Side-chain changes in an antibody Fv against the PpiC domain of SurA

The starting design was an antibody Fv modelled against the PpiC domain of the Salmonella typhi chaperone SurA, with loops from both chains resting on the target. All the structures and binding changes described here were predicted by computation, and none was observed in an experiment.

Target sequence: VTEVHARHILLKPSPIMNDQQARLKLEEIAADIKSGKTTFAAAAKEYSQDPGSANQGGDLGWATPDIFDPAFRDALTKLHKGQISAPVHSSFGWHLIELLD

Starting design: VH: QVQLVQSGAEVKKPGASVKVSCKASGYTFTGHLINWVRQAPGQGLEWMGWIRPSSGYTDYAQKVQGRVTMTADTSTSTAYMDLRSLRSDDTAVYYCARLPQPIYKGDKDVWGQGTTVTVSS VL: DIVMTQTPLSLSVTPGQPASISCKSSQSLLISNGKSLLYWYLQKPGQPPQLLIYEASNRASGVPDRFSGSGSGTDFTLKISRVEAEDVGIYYCMQNVEVPFTFGQGTKVEIK

Backbone model:
Amino acid sequence: VTEVHARHILLKPSPIMNDQQARLKLEEIAADIKSGKTTFAAAAKEYSQDPGSANQGGDLGWATPDIFDPAFRDALTKLHKGQISAPVHSSFGWHLIELLD
Amino acid sequence: QVQLVQSGAEVKKPGASVKVSCKASGYTFTGHLINWVRQAPGQGLEWMGWIRPSSGYTDYAQKVQGRVTMTADTSTSTAYMDLRSLRSDDTAVYYCARLPQPIYKGDKDVWGQGTTVTVSS
Amino acid sequence: DIVMTQTPLSLSVTPGQPASISCKSSQSLLISNGKSLLYWYLQKPGQPPQLLIYEASNRASGVPDRFSGSGSGTDFTLKISRVEAEDVGIYYCMQNVEVPFTFGQGTKVEIK
């Protein structure tokens, strides 16, 4: 059993932001992070709708991936250290995921 | 088996503190948030807050903010809830629980057996 | 805070008869793919709550198929198609869309 350290940003589709808009917003956020306009942690605090991690910069701590939503877990296990995923669709909405270690 | 086992019942006077323990087994303790929920006699359930054991990060319900401290000891897989400046309306059964939460699989939860705290003169 | 309102607060049922409990939230609990983050719990006498239904309509492991959940957004229903003696207790709905997590007031189900 291998634990990983990850963080994420969640956008939940709603009447004012559909699935496509959530996905596109995450693409914009990812571009801003890669260009240095913001950091992952700052973006998570500003945008993430996961109450369990948003105020900690999206930090999920160390965990085995199998405790997470299957789509989230599958995307997470394909990442390399330091990599930020493309937008990932889970049962909770859309995510950016970064593998920290 | 996934299990949360809590410390025994406490009787306290107003103004005192109580510390309830919650020992986890059968799963990776650091991977899930531990929630604390209380239930006053004859009343419904009230969420008090949670802790992420790996980082120590906590989030508390506003009603108890300032009086509660939640901690975790990862070496013993034990979470603690310390409630200070007790009042009679803190009399309740206190549960620790692994609740359904975003990004985690939502088809299971785990509750401790509950700890009765009685605050009386 | 999202307010969860249950009706009725008390229900007395003849064994073998259906029961229905309503839960309404003050804000939408809807997320992607039409899922709603609404959970139903049963607290049997002297026990901690136990999960019956997750994400509005899915039965938790080991829960008999006489229990069913329905609804979306702000209006939800738990149905018990044939109430049995072991079903007595207090039923709660819960949301985990945002902190604080909040519960309905509870519905006490009794056998008459």

Residues are numbered sequentially along each chain, without an antibody numbering scheme. In the middle of the site, heavy-chain I103 of CDR-H3 sat against target H8, L60 and F68, while heavy-chain Y104 and K105 lay along target I67. From CDR-H2, heavy-chain R52 hydrogen bonded to the target backbone at G52 and L60. The light chain covered target K12, P13 and P51 and the stretch from H89 to F92.

The first variant, V to D at light-chain position 97, left the Fv a stronger predicted binder. The valine in CDR-L3 had held target K12 through a backbone hydrogen bond. Aspartate kept that bond and added a salt bridge to the same lysine, which probably outweighed the loss of packing between light-chain S32 and target P13. This variant became the running best.

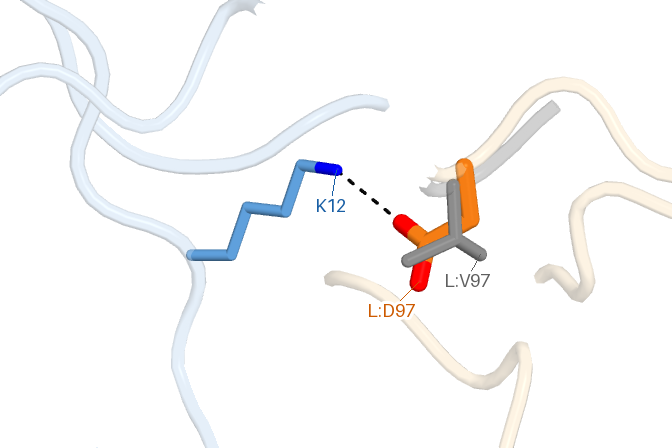
V to D at light-chain position 97 beside target K12, with the old side chain in gray, the new one in orange and the target in blue. Each close-up shows one of several predicted models, with close polar atoms joined by dashes; the text counts only contacts that most of the models share.

Following Y to Q at heavy-chain position 57, predicted affinity increased over the running best. The tyrosine had rested on target Q56. Glutamine, flexible and able to donate hydrogen bonds, kept that contact and also bonded to target D59, although this bond did not persist in later models. Nearby, heavy-chain W50 gained packing on target Q56 while losing it on P51, heavy-chain T58 made a backbone hydrogen bond to target Q56, and heavy-chain R52 reached the backbone of target D59. The benefit may therefore have come from a better fit of CDR-H2 as a whole. The change was carried forward.

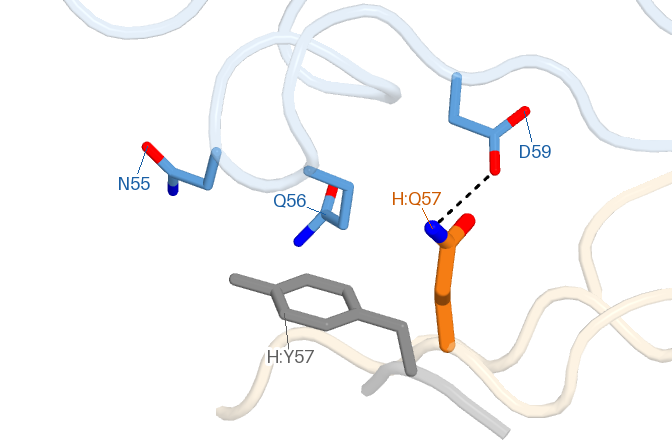
Y to Q at heavy-chain position 57, with target N55, Q56 and D59.

A variant combining R to K at heavy-chain position 52, K to P at heavy-chain position 105 and S to I at light-chain position 32 was predicted to be a far weaker binder. It could not be placed reliably on the target, so only the old contacts offer clues. The arginine had bonded to the target backbone at G52, D59 and L60, the lysine to the backbone at D66 and I67, and the serine to target H89. Lysine lacks arginine's spread of donors, proline has no backbone NH, and isoleucine has no hydroxyl. Any of these could have hurt, and none was kept.

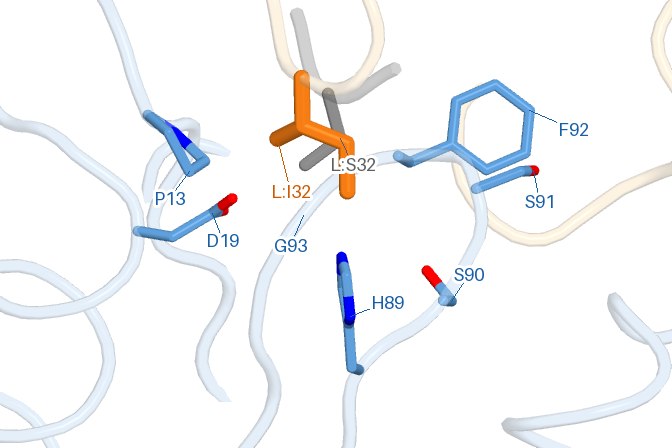
S to I at light-chain position 32, with target P13, D19 and H89 through G93.

With H to Y at heavy-chain position 32, I to V at light-chain position 31 and N to E at light-chain position 33, the modelled interface became stronger. The tyrosine lay on target I67 as histidine had, and valine kept isoleucine's contacts with target K12 and F92. The clearest difference was the glutamate, which packed against target H89 and S91 where the shorter asparagine had hardly reached. Heavy-chain I103 also gained contact with target F72 and F92, and light-chain S32 with target S91. This variant alone could not divide the credit, and all three changes entered the running best.

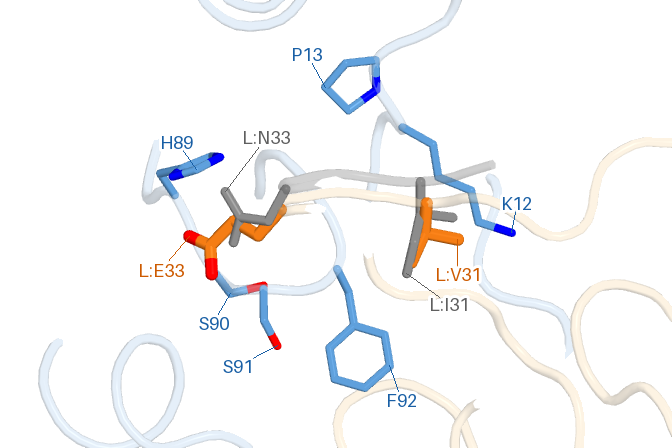
I to V at light-chain position 31 and N to E at light-chain position 33, with target K12, P13 and H89 through F92.

Together, R to N at heavy-chain position 52, D to Y at heavy-chain position 59 and E to N at light-chain position 33 left a far weaker predicted binder, and the running best stood. No trustworthy model of the complex emerged. The changes put at risk the arginine's backbone bonds, a hydrogen bond from heavy-chain D59 to target N55, and the glutamate's packing on target H89 and S91, so the damage may have been shared.

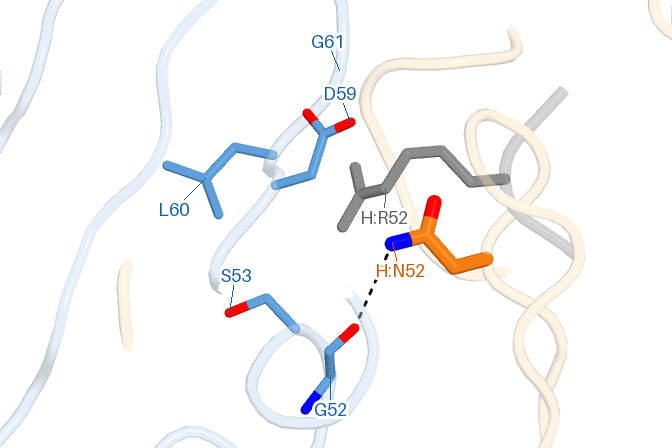
R to N at heavy-chain position 52, with target G52, S53, D59, L60 and G61.

After Q to E at heavy-chain position 57, computed affinity probably decreased. Glutamate still lay against target Q56, but it brought a negative charge close to target D59. The two side chains are nearly the same shape, so repulsion is the likeliest explanation for any loss. Light-chain E33 gained a hydrogen bond to target H89, apparently without compensating, and glutamine stayed.

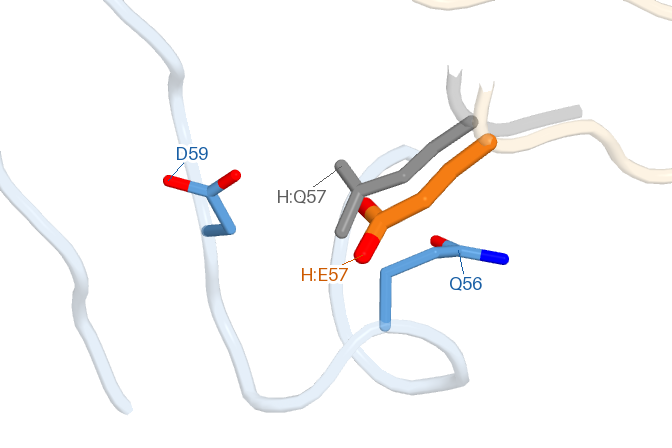
Q to E at heavy-chain position 57, with target Q56 and D59.

As a variant of the running best, E to K at light-chain position 33 was a slightly weaker predicted binder and was set aside. Lysine covered target H89 and S91 as glutamate had, and touched S90 too. Such a small cost for reversing the charge suggests that reach mattered more here than the sign of the charge.

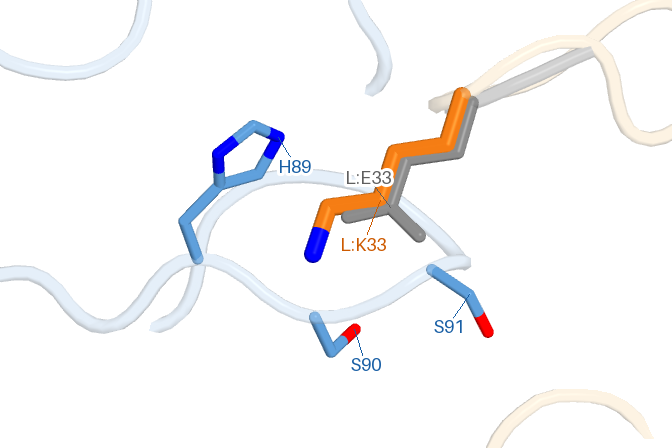
E to K at light-chain position 33, with target H89, S90 and S91.

With V to E at light-chain position 31, the predicted interface became weaker. Valine had nestled against target K12 and F92, whereas glutamate only grazed P13 and formed no salt bridge with the lysine. Neighbouring light-chain S32 lost its hold on target H89 and S91, and new heavy-chain contacts with target E3, W62 and H95 did not make up the difference. A compact nonpolar group seems better suited to lying between an aromatic ring and a lysine, so valine remained.

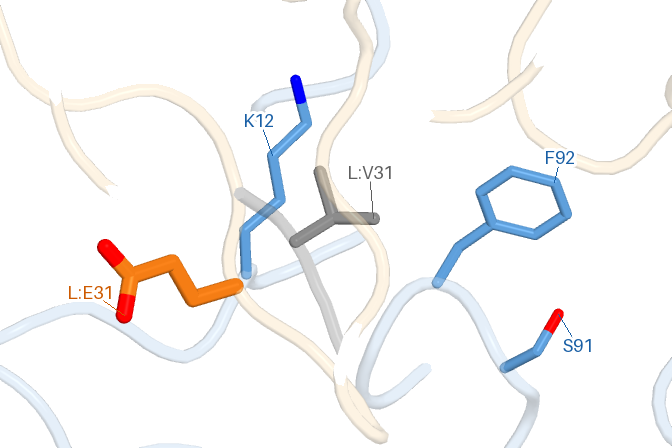
V to E at light-chain position 31, with target K12, S91 and F92.

Changing E to V at light-chain position 98 left the Fv about as good a binder in the prediction. Both residues only brushed target P51, which fits a position with little direct role. Some packing shifted around target P13, S91 and F92 without a clear net effect, and the change was not adopted.

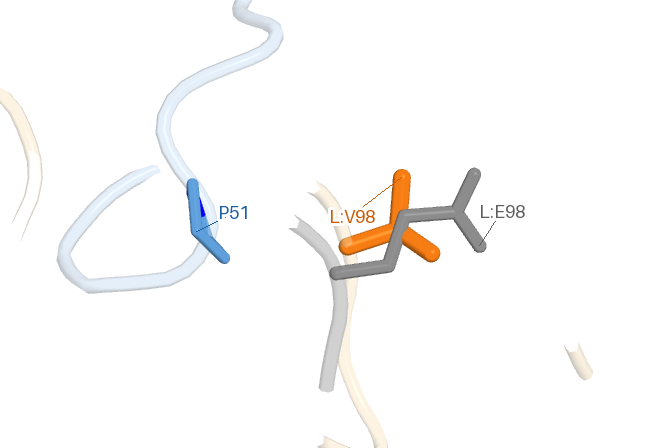
E to V at light-chain position 98, with target P51.

Predicted affinity following T to S at heavy-chain position 30 was roughly maintained. Either side chain sat at the fringe of the site, scarcely meeting target E3 and W62, so the threonine's methyl group presumably contributed little. The running best kept threonine.

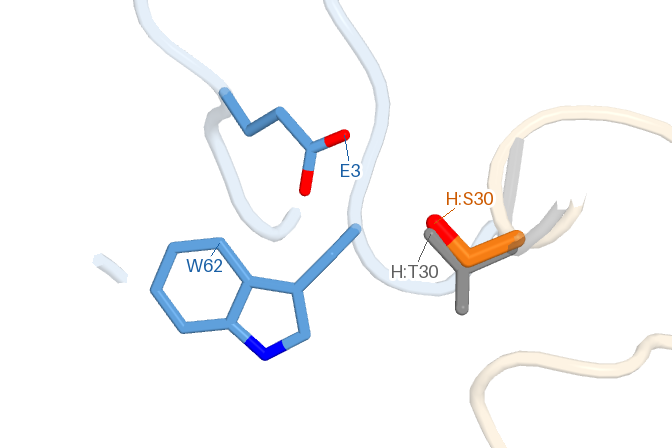
T to S at heavy-chain position 30, with target E3 and W62.

The variant with K to L at light-chain position 35 was computed to be a weaker binder and was dropped. Leucine preserved the packing on target S91 and F92 but could not replace lysine's hydrogen bond to S91, suggesting that the polar tip mattered. Contacts elsewhere went as well, including the bond from heavy-chain R52 to the backbone of target D59.

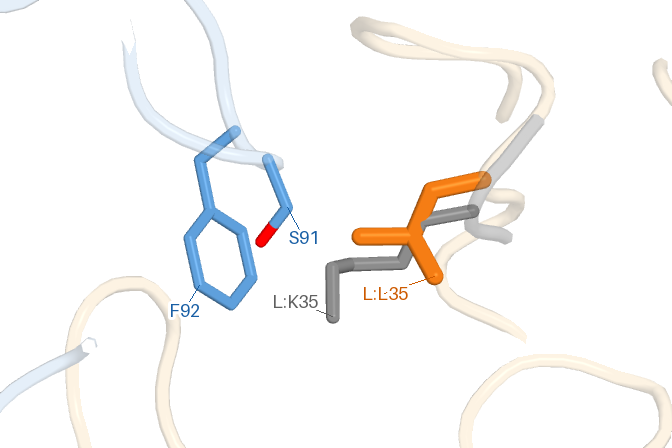
K to L at light-chain position 35, with target S91 and F92.

With P to L at heavy-chain position 102, the modelled interface became neither clearly stronger nor weaker. Leucine retained proline's contacts with target P51 and F92 and extended to D50. However, light-chain V99 came away from target P51, and heavy-chain R52 lost its bond to the backbone of target D59. Gains and losses may have cancelled, and proline stayed.

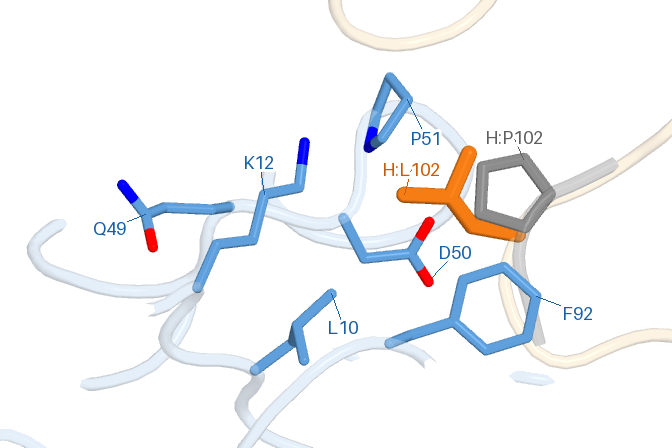
P to L at heavy-chain position 102, with target L10, K12, Q49, D50, P51 and F92.

Combining T to N at heavy-chain position 28, D to N at heavy-chain position 59 and E to Y at light-chain position 33 left a weaker predicted binder. Heavy-chain N28 gained a hydrogen bond to target E3, and the tyrosine bonded to target H89 while covering S90 and S91. Heavy-chain N59, however, lost the aspartate's bond to target N55. That loss is a plausible cause, though the changes were not separated. Extra contacts did not guarantee a better prediction, and the set was discarded.

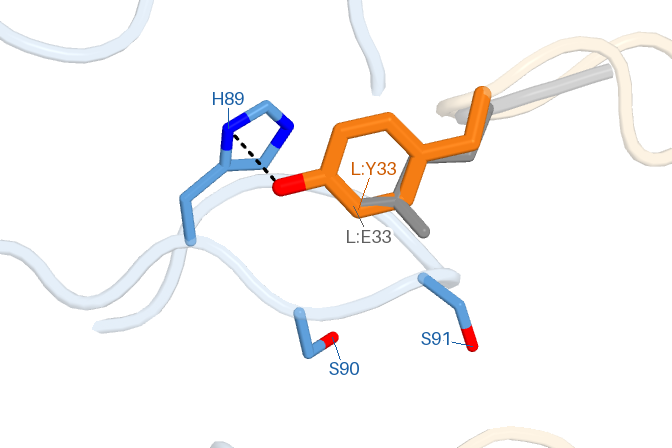
E to Y at light-chain position 33, with target H89, S90 and S91.

Following E to N at light-chain position 33 alone, predicted affinity decreased. This restored the starting residue, which again fell short of packing on target H89 and S91. It supports the idea that a longer side chain helps here, and that glutamate contributed when it arrived with the other two changes. Glutamate was retained.

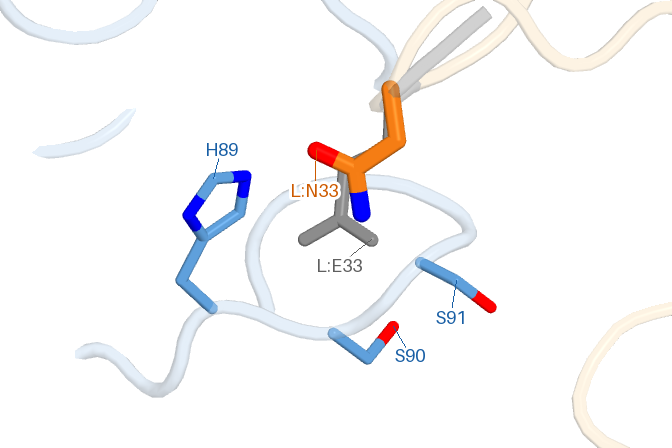
E to N at light-chain position 33, with target H89, S90 and S91.

As a single change to the running best, R to I at heavy-chain position 52 gave a far weaker predicted binder, with no dependable placement on the target. An isoleucine side chain cannot donate hydrogen bonds to the backbone of target G52, D59 and L60. Replacing the arginine was enough by itself to cause a large loss, so it may also explain much of the loss in both combinations that removed it. Arginine stayed.

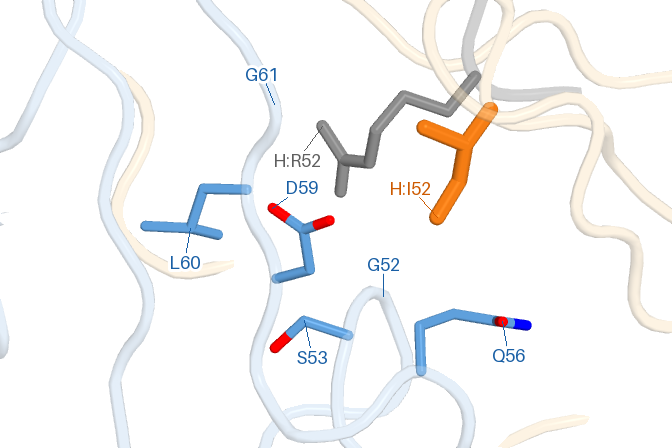
R to I at heavy-chain position 52, with target G52, S53, Q56, D59, L60 and G61.

With D to L at heavy-chain position 59, the computed interface became weaker, and the change was rejected. Leucine gave up the hydrogen bond to target N55 and made only glancing contact with N55 and P51. Adjacent heavy-chain T58 also lost its backbone bond to target Q56. The aspartate likely helped hold CDR-H2 against this polar target loop.

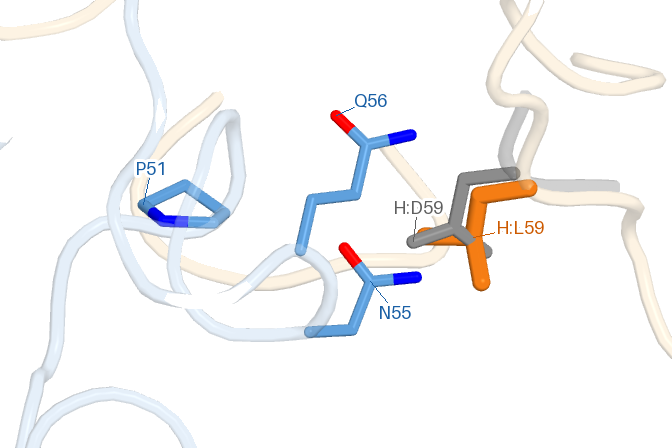
D to L at heavy-chain position 59, with target P51, N55 and Q56.

Changing N to F at light-chain position 96 left the Fv a weaker predicted binder, so asparagine was kept. Neither residue did more than skim target P51, and their direct contacts do not explain the result. The bulky ring may have disturbed neighbouring loops, since light-chain K35 lost its bond to target S91 and heavy-chain I103 its contact with target F92.

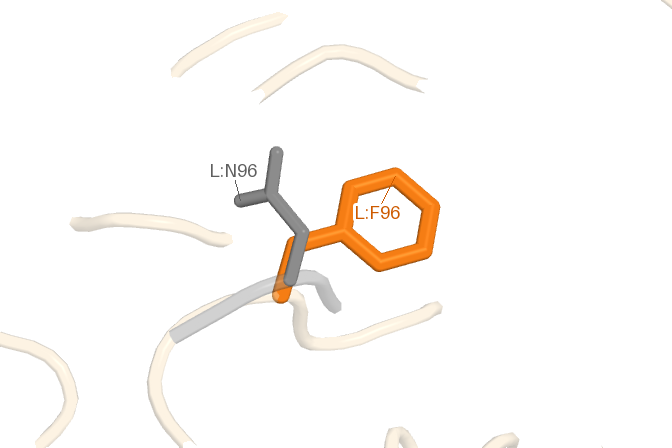
N to F at light-chain position 96, with no target residue near enough to be shown.

The best design overall was the fourth variant, predicted to bind far better than the start and modelled with a confident interface. It differed from the start by heavy-chain Y32 and Q57 and light-chain V31, E33 and D97.

Final design: VH: QVQLVQSGAEVKKPGASVKVSCKASGYTFTGYLINWVRQAPGQGLEWMGWIRPSSGQTDYAQKVQGRVTMTADTSTSTAYMDLRSLRSDDTAVYYCARLPQPIYKGDKDVWGQGTTVTVSS VL: DIVMTQTPLSLSVTPGQPASISCKSSQSLLVSEGKSLLYWYLQKPGQPPQLLIYEASNRASGVPDRFSGSGSGTDFTLKISRVEAEDVGIYYCMQNDEVPFTFGQGTKVEIK

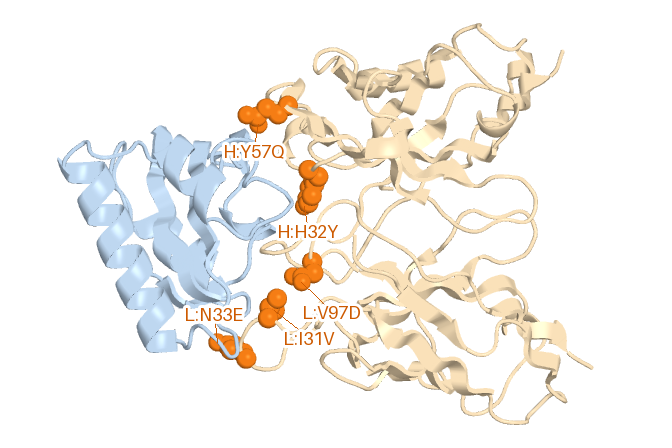
The whole final complex, with the target in pale blue, the binder in pale orange and the side chains that differ from the start as orange spheres.

For this target, the predictions favored a nonpolar centre surrounded by well-matched polar groups. Heavy-chain I103 and Y104 supplied much of that centre, around target L60, I67, F68 and F92, though neither was varied. The clearest preference was for arginine at heavy-chain position 52, bonding to the target backbone. Beside it, the models favored aspartate at heavy-chain position 59 for target N55 and neutral glutamine at heavy-chain position 57. On the light chain, they favored aspartate at position 97 for target K12, a compact nonpolar residue at 31, a long side chain at 33, preferably glutamate, and lysine at 35 for target S91.

Heavy-chain positions 30 and 102 and light-chain position 98 tolerated the changes tried. The predictions argued against trading hydrogen-bonding side chains at the interface for nonpolar ones, putting an acid at light-chain position 31, adding bulk at light-chain position 96 and, less certainly, placing a negative charge next to target D59.